The target is the Veg protein from Lactobacillales, or possibly one domain of it. The site is a largely helical surface where hydrophobic side chains lie among polar and charged ones, and the binder is a 119-residue nanobody (VHH).

Target sequence: MPSTIDKIKSELTDNKGMPVTITTQLGRKKAKQQKGILKEVYPSVFIVELNDDTFVDRVSYSYTDVLTENIKLEFGDESVVE

Starting nanobody: QVQLVESGGGLVQAGGTLKLSCAASGSTSDIDMMAWYRQAPGKQRELVASIIDDRDPDYADSVKGRFTISKDNAENTLYLRMNSLKPEDTAVYYCKAVRWRRLRVTSYWGQGTQVTVSS

Co-folded model of the target and the binder:
Amino acid sequence: MPSTIDKIKSELTDNKGMPVTITTQLGRKKAKQQKGILKEVYPSVFIVELNDDTFVDRVSYSYTDVLTENIKLEFGDESVVE
Amino acid sequence: QVQLVESGGGLVQAGGTLKLSCAASGSTSDIDMMAWYRQAPGKQRELVASIIDDRDPDYADSVKGRFTISKDNAENTLYLRMNSLKPEDTAVYYCKAVRWRRLRVTSYWGQGTQVTVSS
Repeated sequence: MPSTIDKIKSELTDNKGMPVTITTQLGRKKAKQQKGILKEVYPSVFIVELNDDTFVDRVSYSYTDVLTENIKLEFGDESVVE
Repeated sequence: QVQLVESGGGLVQAGGTLKLSCAASGSTSDIDMMAWYRQAPGKQRELVASIIDDRDPDYADSVKGRFTISKDNAENTLYLRMNSLKPEDTAVYYCKAVRWRRLRVTSYWGQGTQVTVSS
């Protein structure tokens, strides 16, 4: 029976290469939004290539970061089947 | 949908113990993670403990070694056993259930139970 992590991993793998917006919670009802591309999905983490004004930065996130809502993932637009 | 009802809060002296319960009902079979959060007056709500697939607990540093999260699958009830309580643990404690589906996280919150730790 697939675990929760395996389920997330499978669905993210189906969306490799897609534009994604990462919302990171900063506290006091503040959040930081960064745009990027989902690049890699590994057993313990996934990698997003984030665009800064002058840099492209690769950041790893855990699947627990998603479940605890420390970060929120929002993929592209309506091009992906819901 | 999922309904969560917390209980077990109260007034306790520093060094004391409380056990919180969160009864879950509704469409509970596909809940991926459950957690306890707390919010002290004037502060942001913070994660206290979480459990994934009913077996992988994790804790905030401030409560490690003092608090234990567990879930009873037969009763569909999440617990938080809080030992060695300190005045800084005073807060409203909230139960949270999390579902992942099709790239989306959906969360459900209880109404909270007050824990007050006197010095």

Residues are numbered sequentially along each chain, not by an antibody scheme. All structures and outcomes here come from prediction, and none is a measurement.

The site centres on two helical stretches of the target, one bearing Thr4, Lys7, Ile8 and Glu11, the other Val66, Leu67 and Thr68, followed by Glu69 in a loop. The nanobody reaches it with all three CDR loops and some framework. Each trial alters the running best, initially the starting design, and is compared with it.

## Trial 1: I52N + W100Q

The binder's Ile52, in CDR2, rests against target Thr4 and Leu67. Its Trp100, in CDR3, covers target Lys7, Ile8, Glu11 and Val66 and hydrogen-bonds to Glu11. With both changes, computed binding goes down sharply, and the binder cannot be placed reliably. Polar amides probably cover this hydrophobic surface poorly, though the two effects cannot be separated.

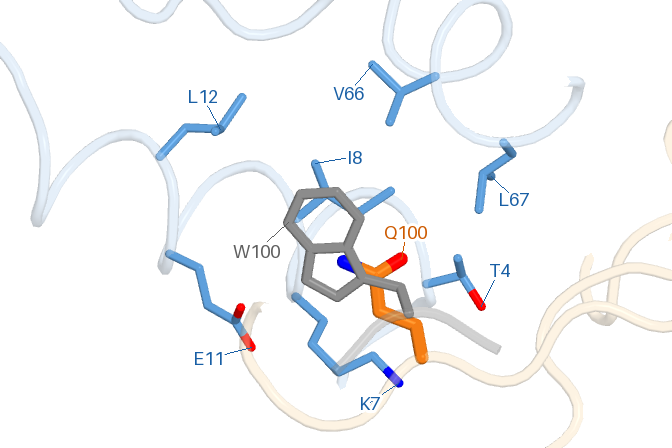
W100Q laid onto the earlier pose near target Ile8, Glu11 and Val66, with the old side chain gray, the new one orange and target residues blue. Throughout, dashed lines are the polar contacts of just the one model drawn; the discussion ignores those that don't recur across predictions.

## Trial 2: D54G + V105T

Binder Asp54, in CDR2, has no lasting contact, while Val105, in CDR3, touches target Val66 and Glu69. The variant ranks higher and becomes the running best.

Thr105 keeps both contacts and adds a hydrogen bond to Glu69, although binder Arg102 loses its backbone bond to target Glu11. Threonine offers valine's shape plus a hydroxyl, which plausibly suits a neighbouring carboxylate. Gly54 makes no steady contact but may also contribute.

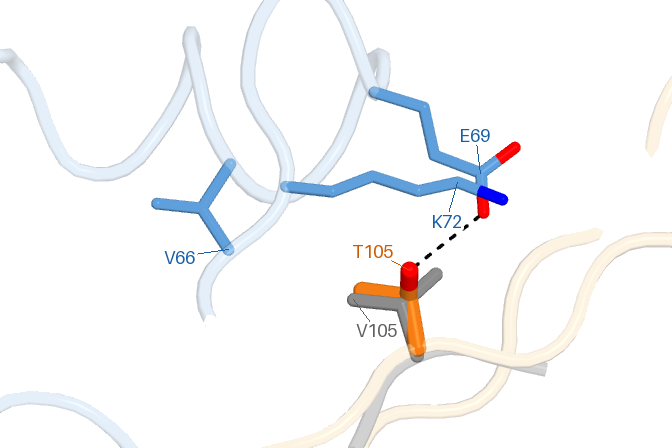
V105T beside target Val66, Glu69 and Lys72.

## Trial 3: M33L

In CDR1, binder Met33 lies against target Leu67 and Thr68. Leucine is predicted to bind better and is carried forward. It retains only the Leu67 contact, so the gain may reflect a less flexible hydrophobic side chain fitting that residue more snugly.

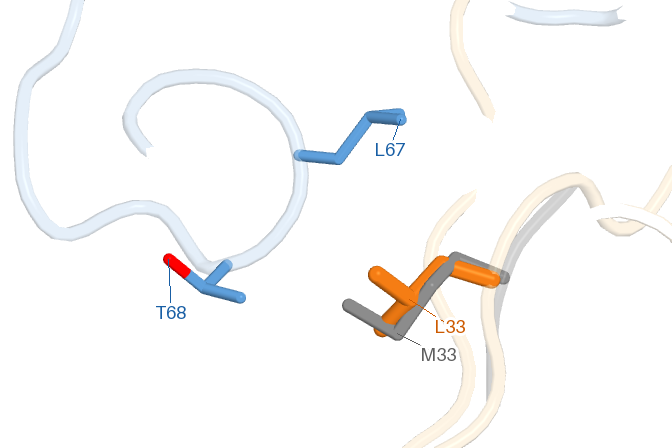
M33L beside target Leu67 and Thr68.

## Trial 4: I52L

Binder Ile52 bridges target Thr4 and Leu67. The predicted effect of leucine is negative, and isoleucine stays. Leu52 touches Thr4 and Ile5 but leaves Leu67, suggesting that this position needs the right shape as well as hydrophobicity.

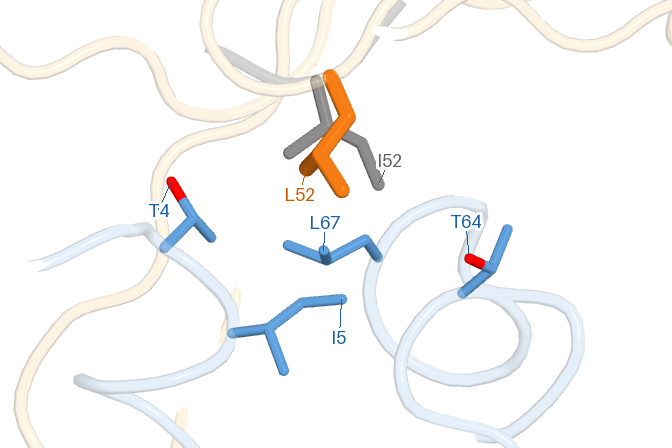
I52L among target Thr4, Ile5, Thr64 and Leu67.

## Trial 5: L33F + R104I + T105I

Binder Leu33 contacts target Leu67, Arg104 in CDR3 has no consistent partner, and Thr105 hydrogen-bonds to target Glu69. This variant is much less likely to bind, by the model, and is dropped. Its pose is uncertain. Isoleucine lacks the hydroxyl for Glu69 and phenylalanine may crowd Leu67, but no single change can be blamed.

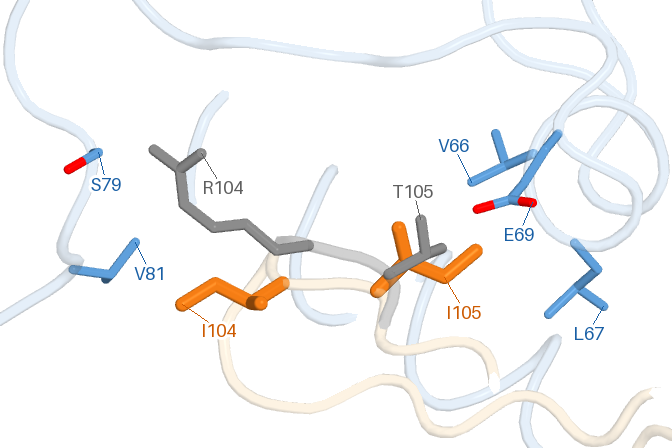
T105I and R104I near target Val66, Leu67, Glu69 and Val81.

## Trial 6: L33P + D53S + W100R

Besides Leu33 on target Leu67 and Trp100 on the Ile8 and Val66 patch, this trial replaces binder Asp53, in CDR2, which hydrogen-bonds to target Thr4, including its backbone. The design ranks far lower and is discarded.

No dependable complex emerges. Proline constrains the backbone, serine is shorter than aspartate, and arginine brings charge to a partly hydrophobic patch, so any of them could be responsible.

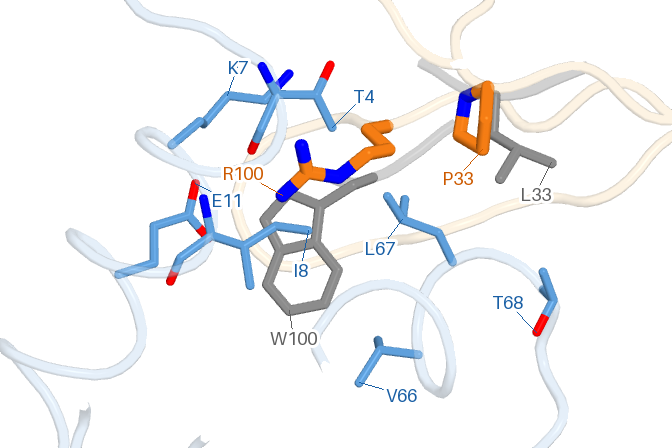
W100R and L33P laid onto the earlier pose near target Ile8, Glu11, Val66 and Leu67.

## Trial 7: L33F + W100N

Binder Leu33 and Trp100 together cover target Leu67, Val66 and Ile8. Replacing both sends computed binding steeply down, so the running best stands. The model finds no convincing placement. Asparagine probably leaves much of the indole's footprint bare, and Phe33 may add to the loss.

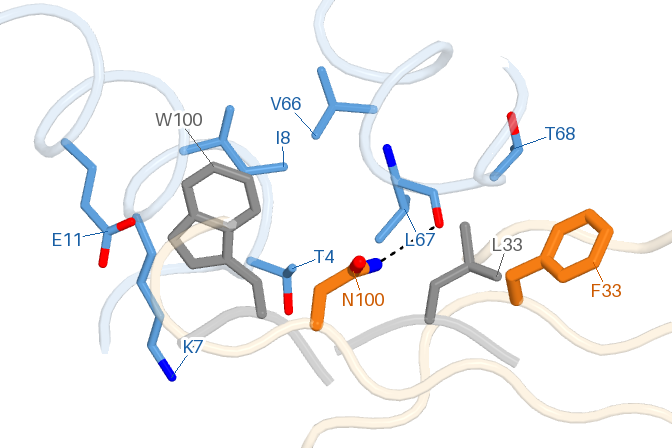
W100N and L33F near target Ile8, Glu11, Val66 and Leu67.

## Trial 8: L33V + R104I

Binder Leu33 leans on target Leu67, whereas Arg104 has no regular contact. The pair is predicted to bind much worse and is not kept.

Val33 still reaches Leu67 and Ile104 gains no partner, so the contacts do not explain the drop. Valine may fill the space less well, or arginine may matter indirectly.

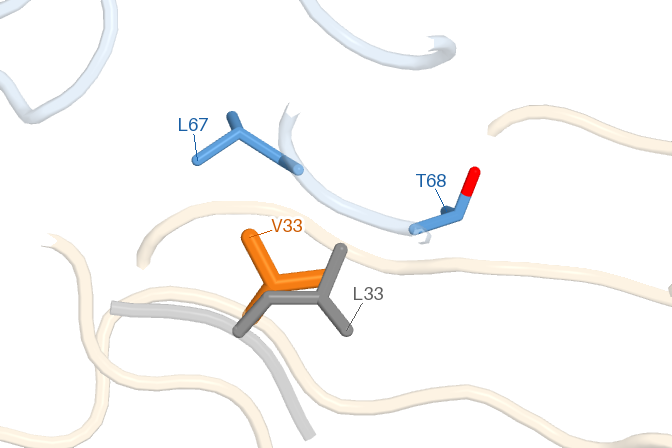
L33V beside target Leu67 and Thr68.

## Trial 9: L103A + T105D

In CDR3, binder Leu103 touches target Glu11 and Phe75 and makes a backbone hydrogen bond to Glu11, while Thr105 bonds to target Glu69. The predicted effect is strongly negative, and both changes are rejected.

The binding mode is unresolved. Alanine probably falls short of Phe75, and aspartate would set one negative charge beside another at Glu69.

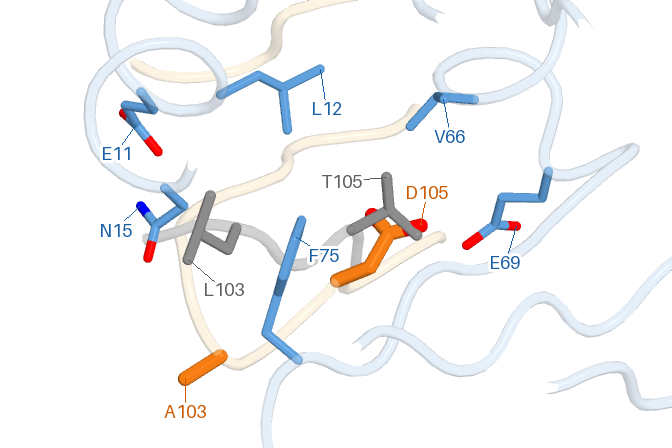
L103A and T105D laid onto the earlier pose near target Glu11, Glu69 and Phe75.

## Trial 10: D32Q + L103W + R104F

Binder Asp32, in CDR1, hydrogen-bonds to target Thr4 and forms a salt bridge with Lys7. Leu103 sits by target Glu11 and Phe75, and Arg104 has no fixed partner. The variant ranks far below the running best and is set aside.

The binder adopts a different pose. Trp103 meets target Thr4, Ile8, Val66 and Leu67, Phe104 meets Glu11, Leu12, Val66, Leu73 and Phe75, and Gln32 holds no steady contact. The new aromatic packing apparently does not make up for the arrangement it replaces.

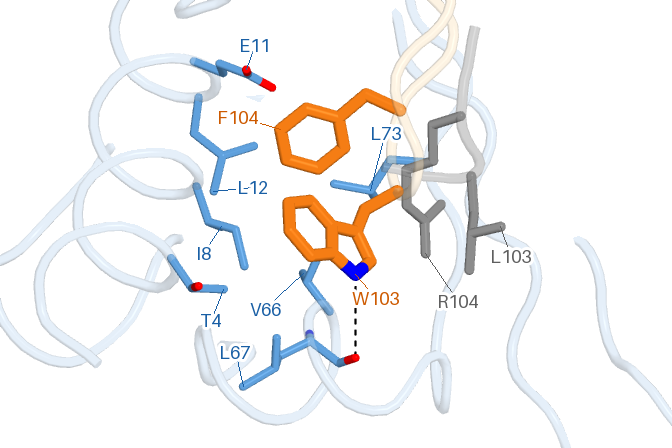
L103W and R104F, with the old binder laid onto the new pose, near target Ile8, Leu12, Val66 and Leu67.

## Trial 11: D32I

Here binder Asp32, the partner of target Thr4 and Lys7, changes alone. By the model, the isoleucine variant is far less likely to bind, and aspartate stays. No trustworthy pose results, probably because a hydrocarbon side chain can supply neither the hydrogen bond nor the salt bridge.

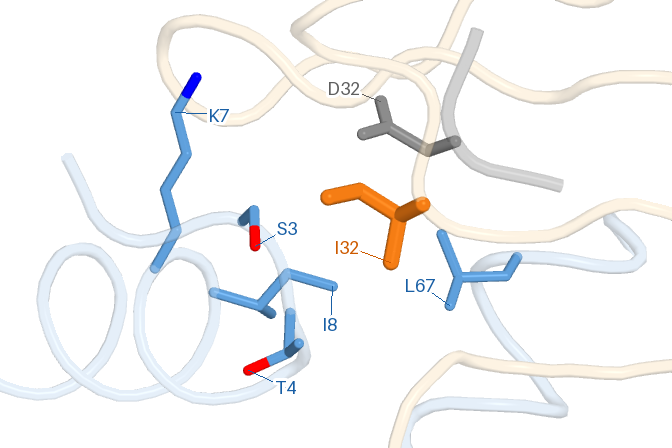
D32I near target Ser3, Thr4, Lys7 and Ile8.

## Trial 12: L33F + R104W

Binder Leu33 adjoins target Leu67, and Arg104 does not steadily engage the target. Computed binding goes down a long way, leaving the running best unchanged. The placement is again doubtful. Either ring may be too bulky, but neither is tested alone.

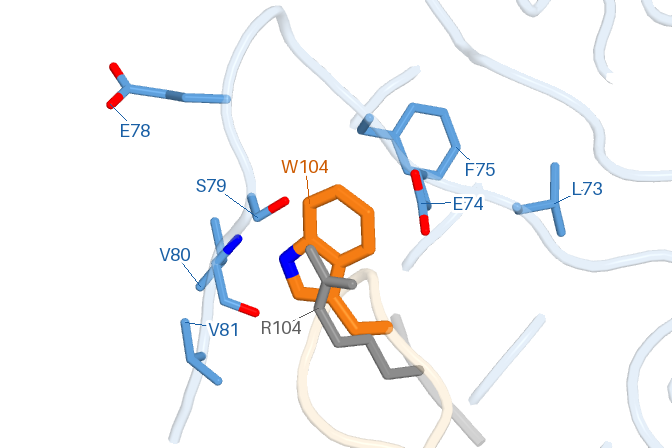
R104W near target Leu73, Glu74, Phe75 and Val81.

## Trial 13: D32E

Binder Asp32 pairs with target Thr4 and Lys7, and glutamate keeps its charge while adding a methylene. The variant is predicted to bind far worse and is not adopted. It has no well-defined pose. Charge alone appears insufficient, and aspartate's shorter reach may be what satisfies both partners.

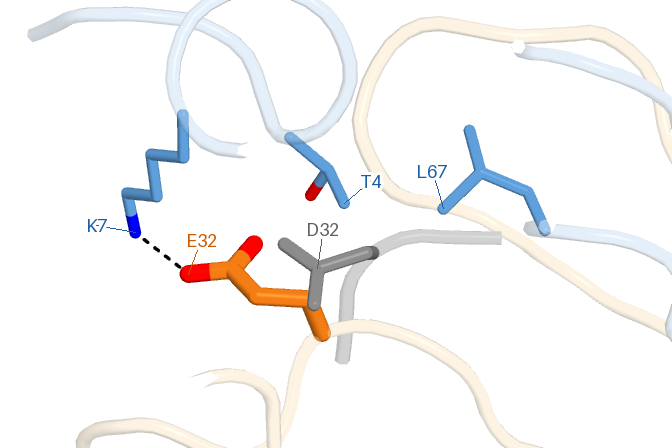
D32E near target Thr4, Lys7 and Leu67.

## Trial 14: R104P + S107R

Binder Arg104 lacks a stable contact, while Ser107, also in CDR3, hydrogen-bonds to target Glu69 in the running best. Together the changes have a large negative predicted effect and are dropped.

The model does not settle on a complex. Arginine could in principle pair with Glu69, but it may be too large here, or proline may distort the loop.

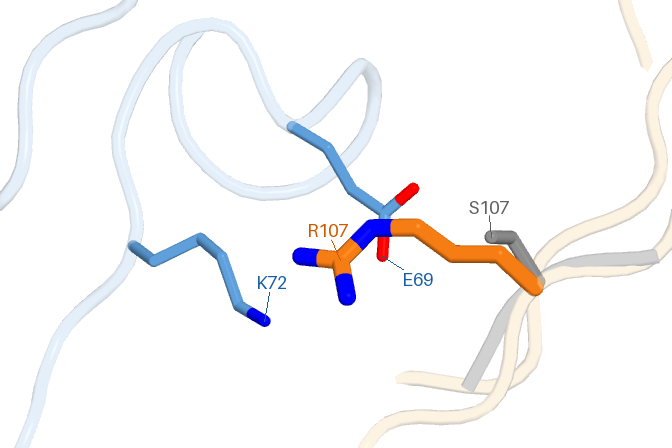
S107R laid onto the earlier pose near target Glu69 and Lys72.

## Trial 15: L33F + L103H + R104W

Binder Leu33 meets target Leu67, Leu103 meets Glu11 and Phe75, and Arg104 has no persistent contact. The design ranks much lower, and the running best remains.

Its pose is unreliable. Histidine may suit Phe75 less well than leucine does, but the other two changes already give a large predicted loss in trial 12, so its effect is unknown.

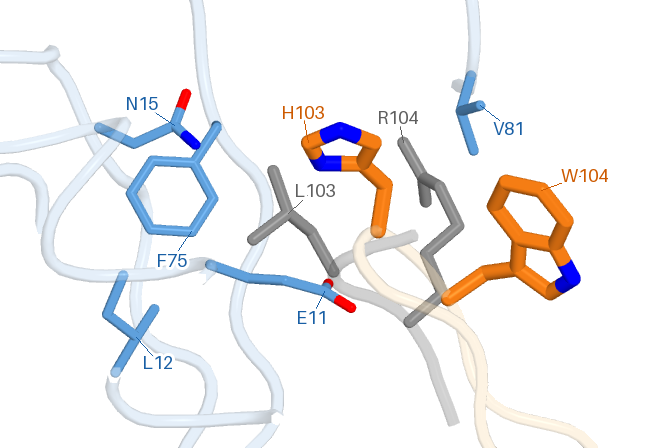
L103H and R104W laid onto the earlier pose near target Glu11, Asn15 and Phe75.

## Trial 16: P57T + R99I + S107G

Neither binder Pro57, in CDR2, nor Arg99, in CDR3, holds a steady contact, while Ser107 hydrogen-bonds to target Glu69. Computed binding goes up, and all three changes are kept.

Thr57 and Ile99 also lack lasting contacts, and Gly107 only grazes Glu69. Elsewhere, binder Val98 gains contact with target Leu67 and Trp100 with Leu73, while framework Leu47 loses target Thr68. CDR3 may be settling more favorably, though no one change can be credited.

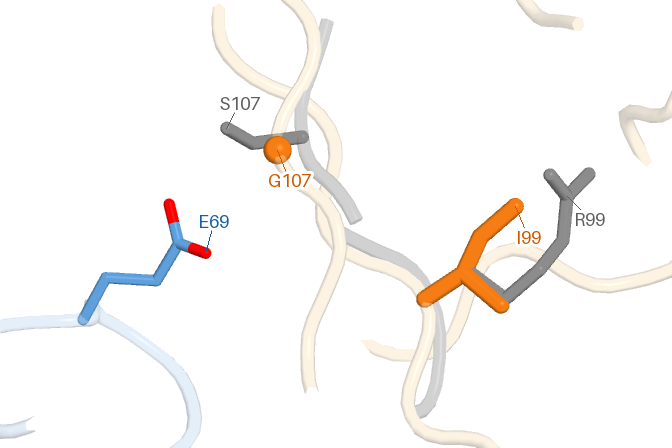
S107G and R99I with target Glu69.

## The best design and what the target favors

The overall best carries M33L + D54G + P57T + R99I + V105T + S107G. It ranks far higher than the start, and its interface is predicted with confidence.

Final nanobody: QVQLVESGGGLVQAGGTLKLSCAASGSTSDIDLMAWYRQAPGKQRELVASIIDGRDTDYADSVKGRFTISKDNAENTLYLRMNSLKPEDTAVYYCKAVIWRRLRTTGYWGQGTQVTVSS

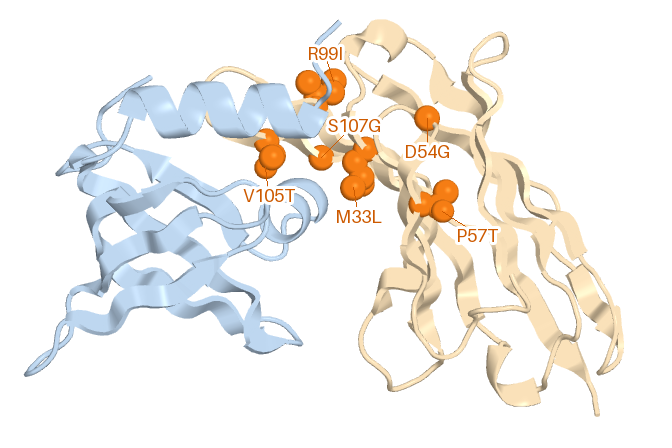
The final complex, with the target pale blue, the binder pale orange and side chains that differ from the start as orange spheres.

The predictions favor closely fitted hydrophobic side chains at the centre of the site. Binder Leu33, Ile52 and Val98 surround target Leu67, and single changes support leucine over methionine at 33 and isoleucine over leucine at 52. The large indole of Trp100 covers target Ile8, Val66 and Leu73 and bonds to Glu11, while Leu103 reaches Phe75.

Around this centre, the predictions favor precisely placed polar groups. The clearest case is binder Asp32, facing target Thr4 and Lys7, where even glutamate ranks far lower. Binder Asp53 also bonds to Thr4, and the Thr105 hydroxyl and positively charged Lys96 engage target Glu69. Lys96 and framework Tyr37, never varied, bond to the backbone of target Thr68.

By the model, the changes to avoid are replacing Asp32 and putting leucine at 52. Phenylalanine at 33, polar replacements for Trp100, and substitutions at Leu103 or Arg104 also occur only in much lower-ranked designs, but always alongside other changes, so those warnings are less certain.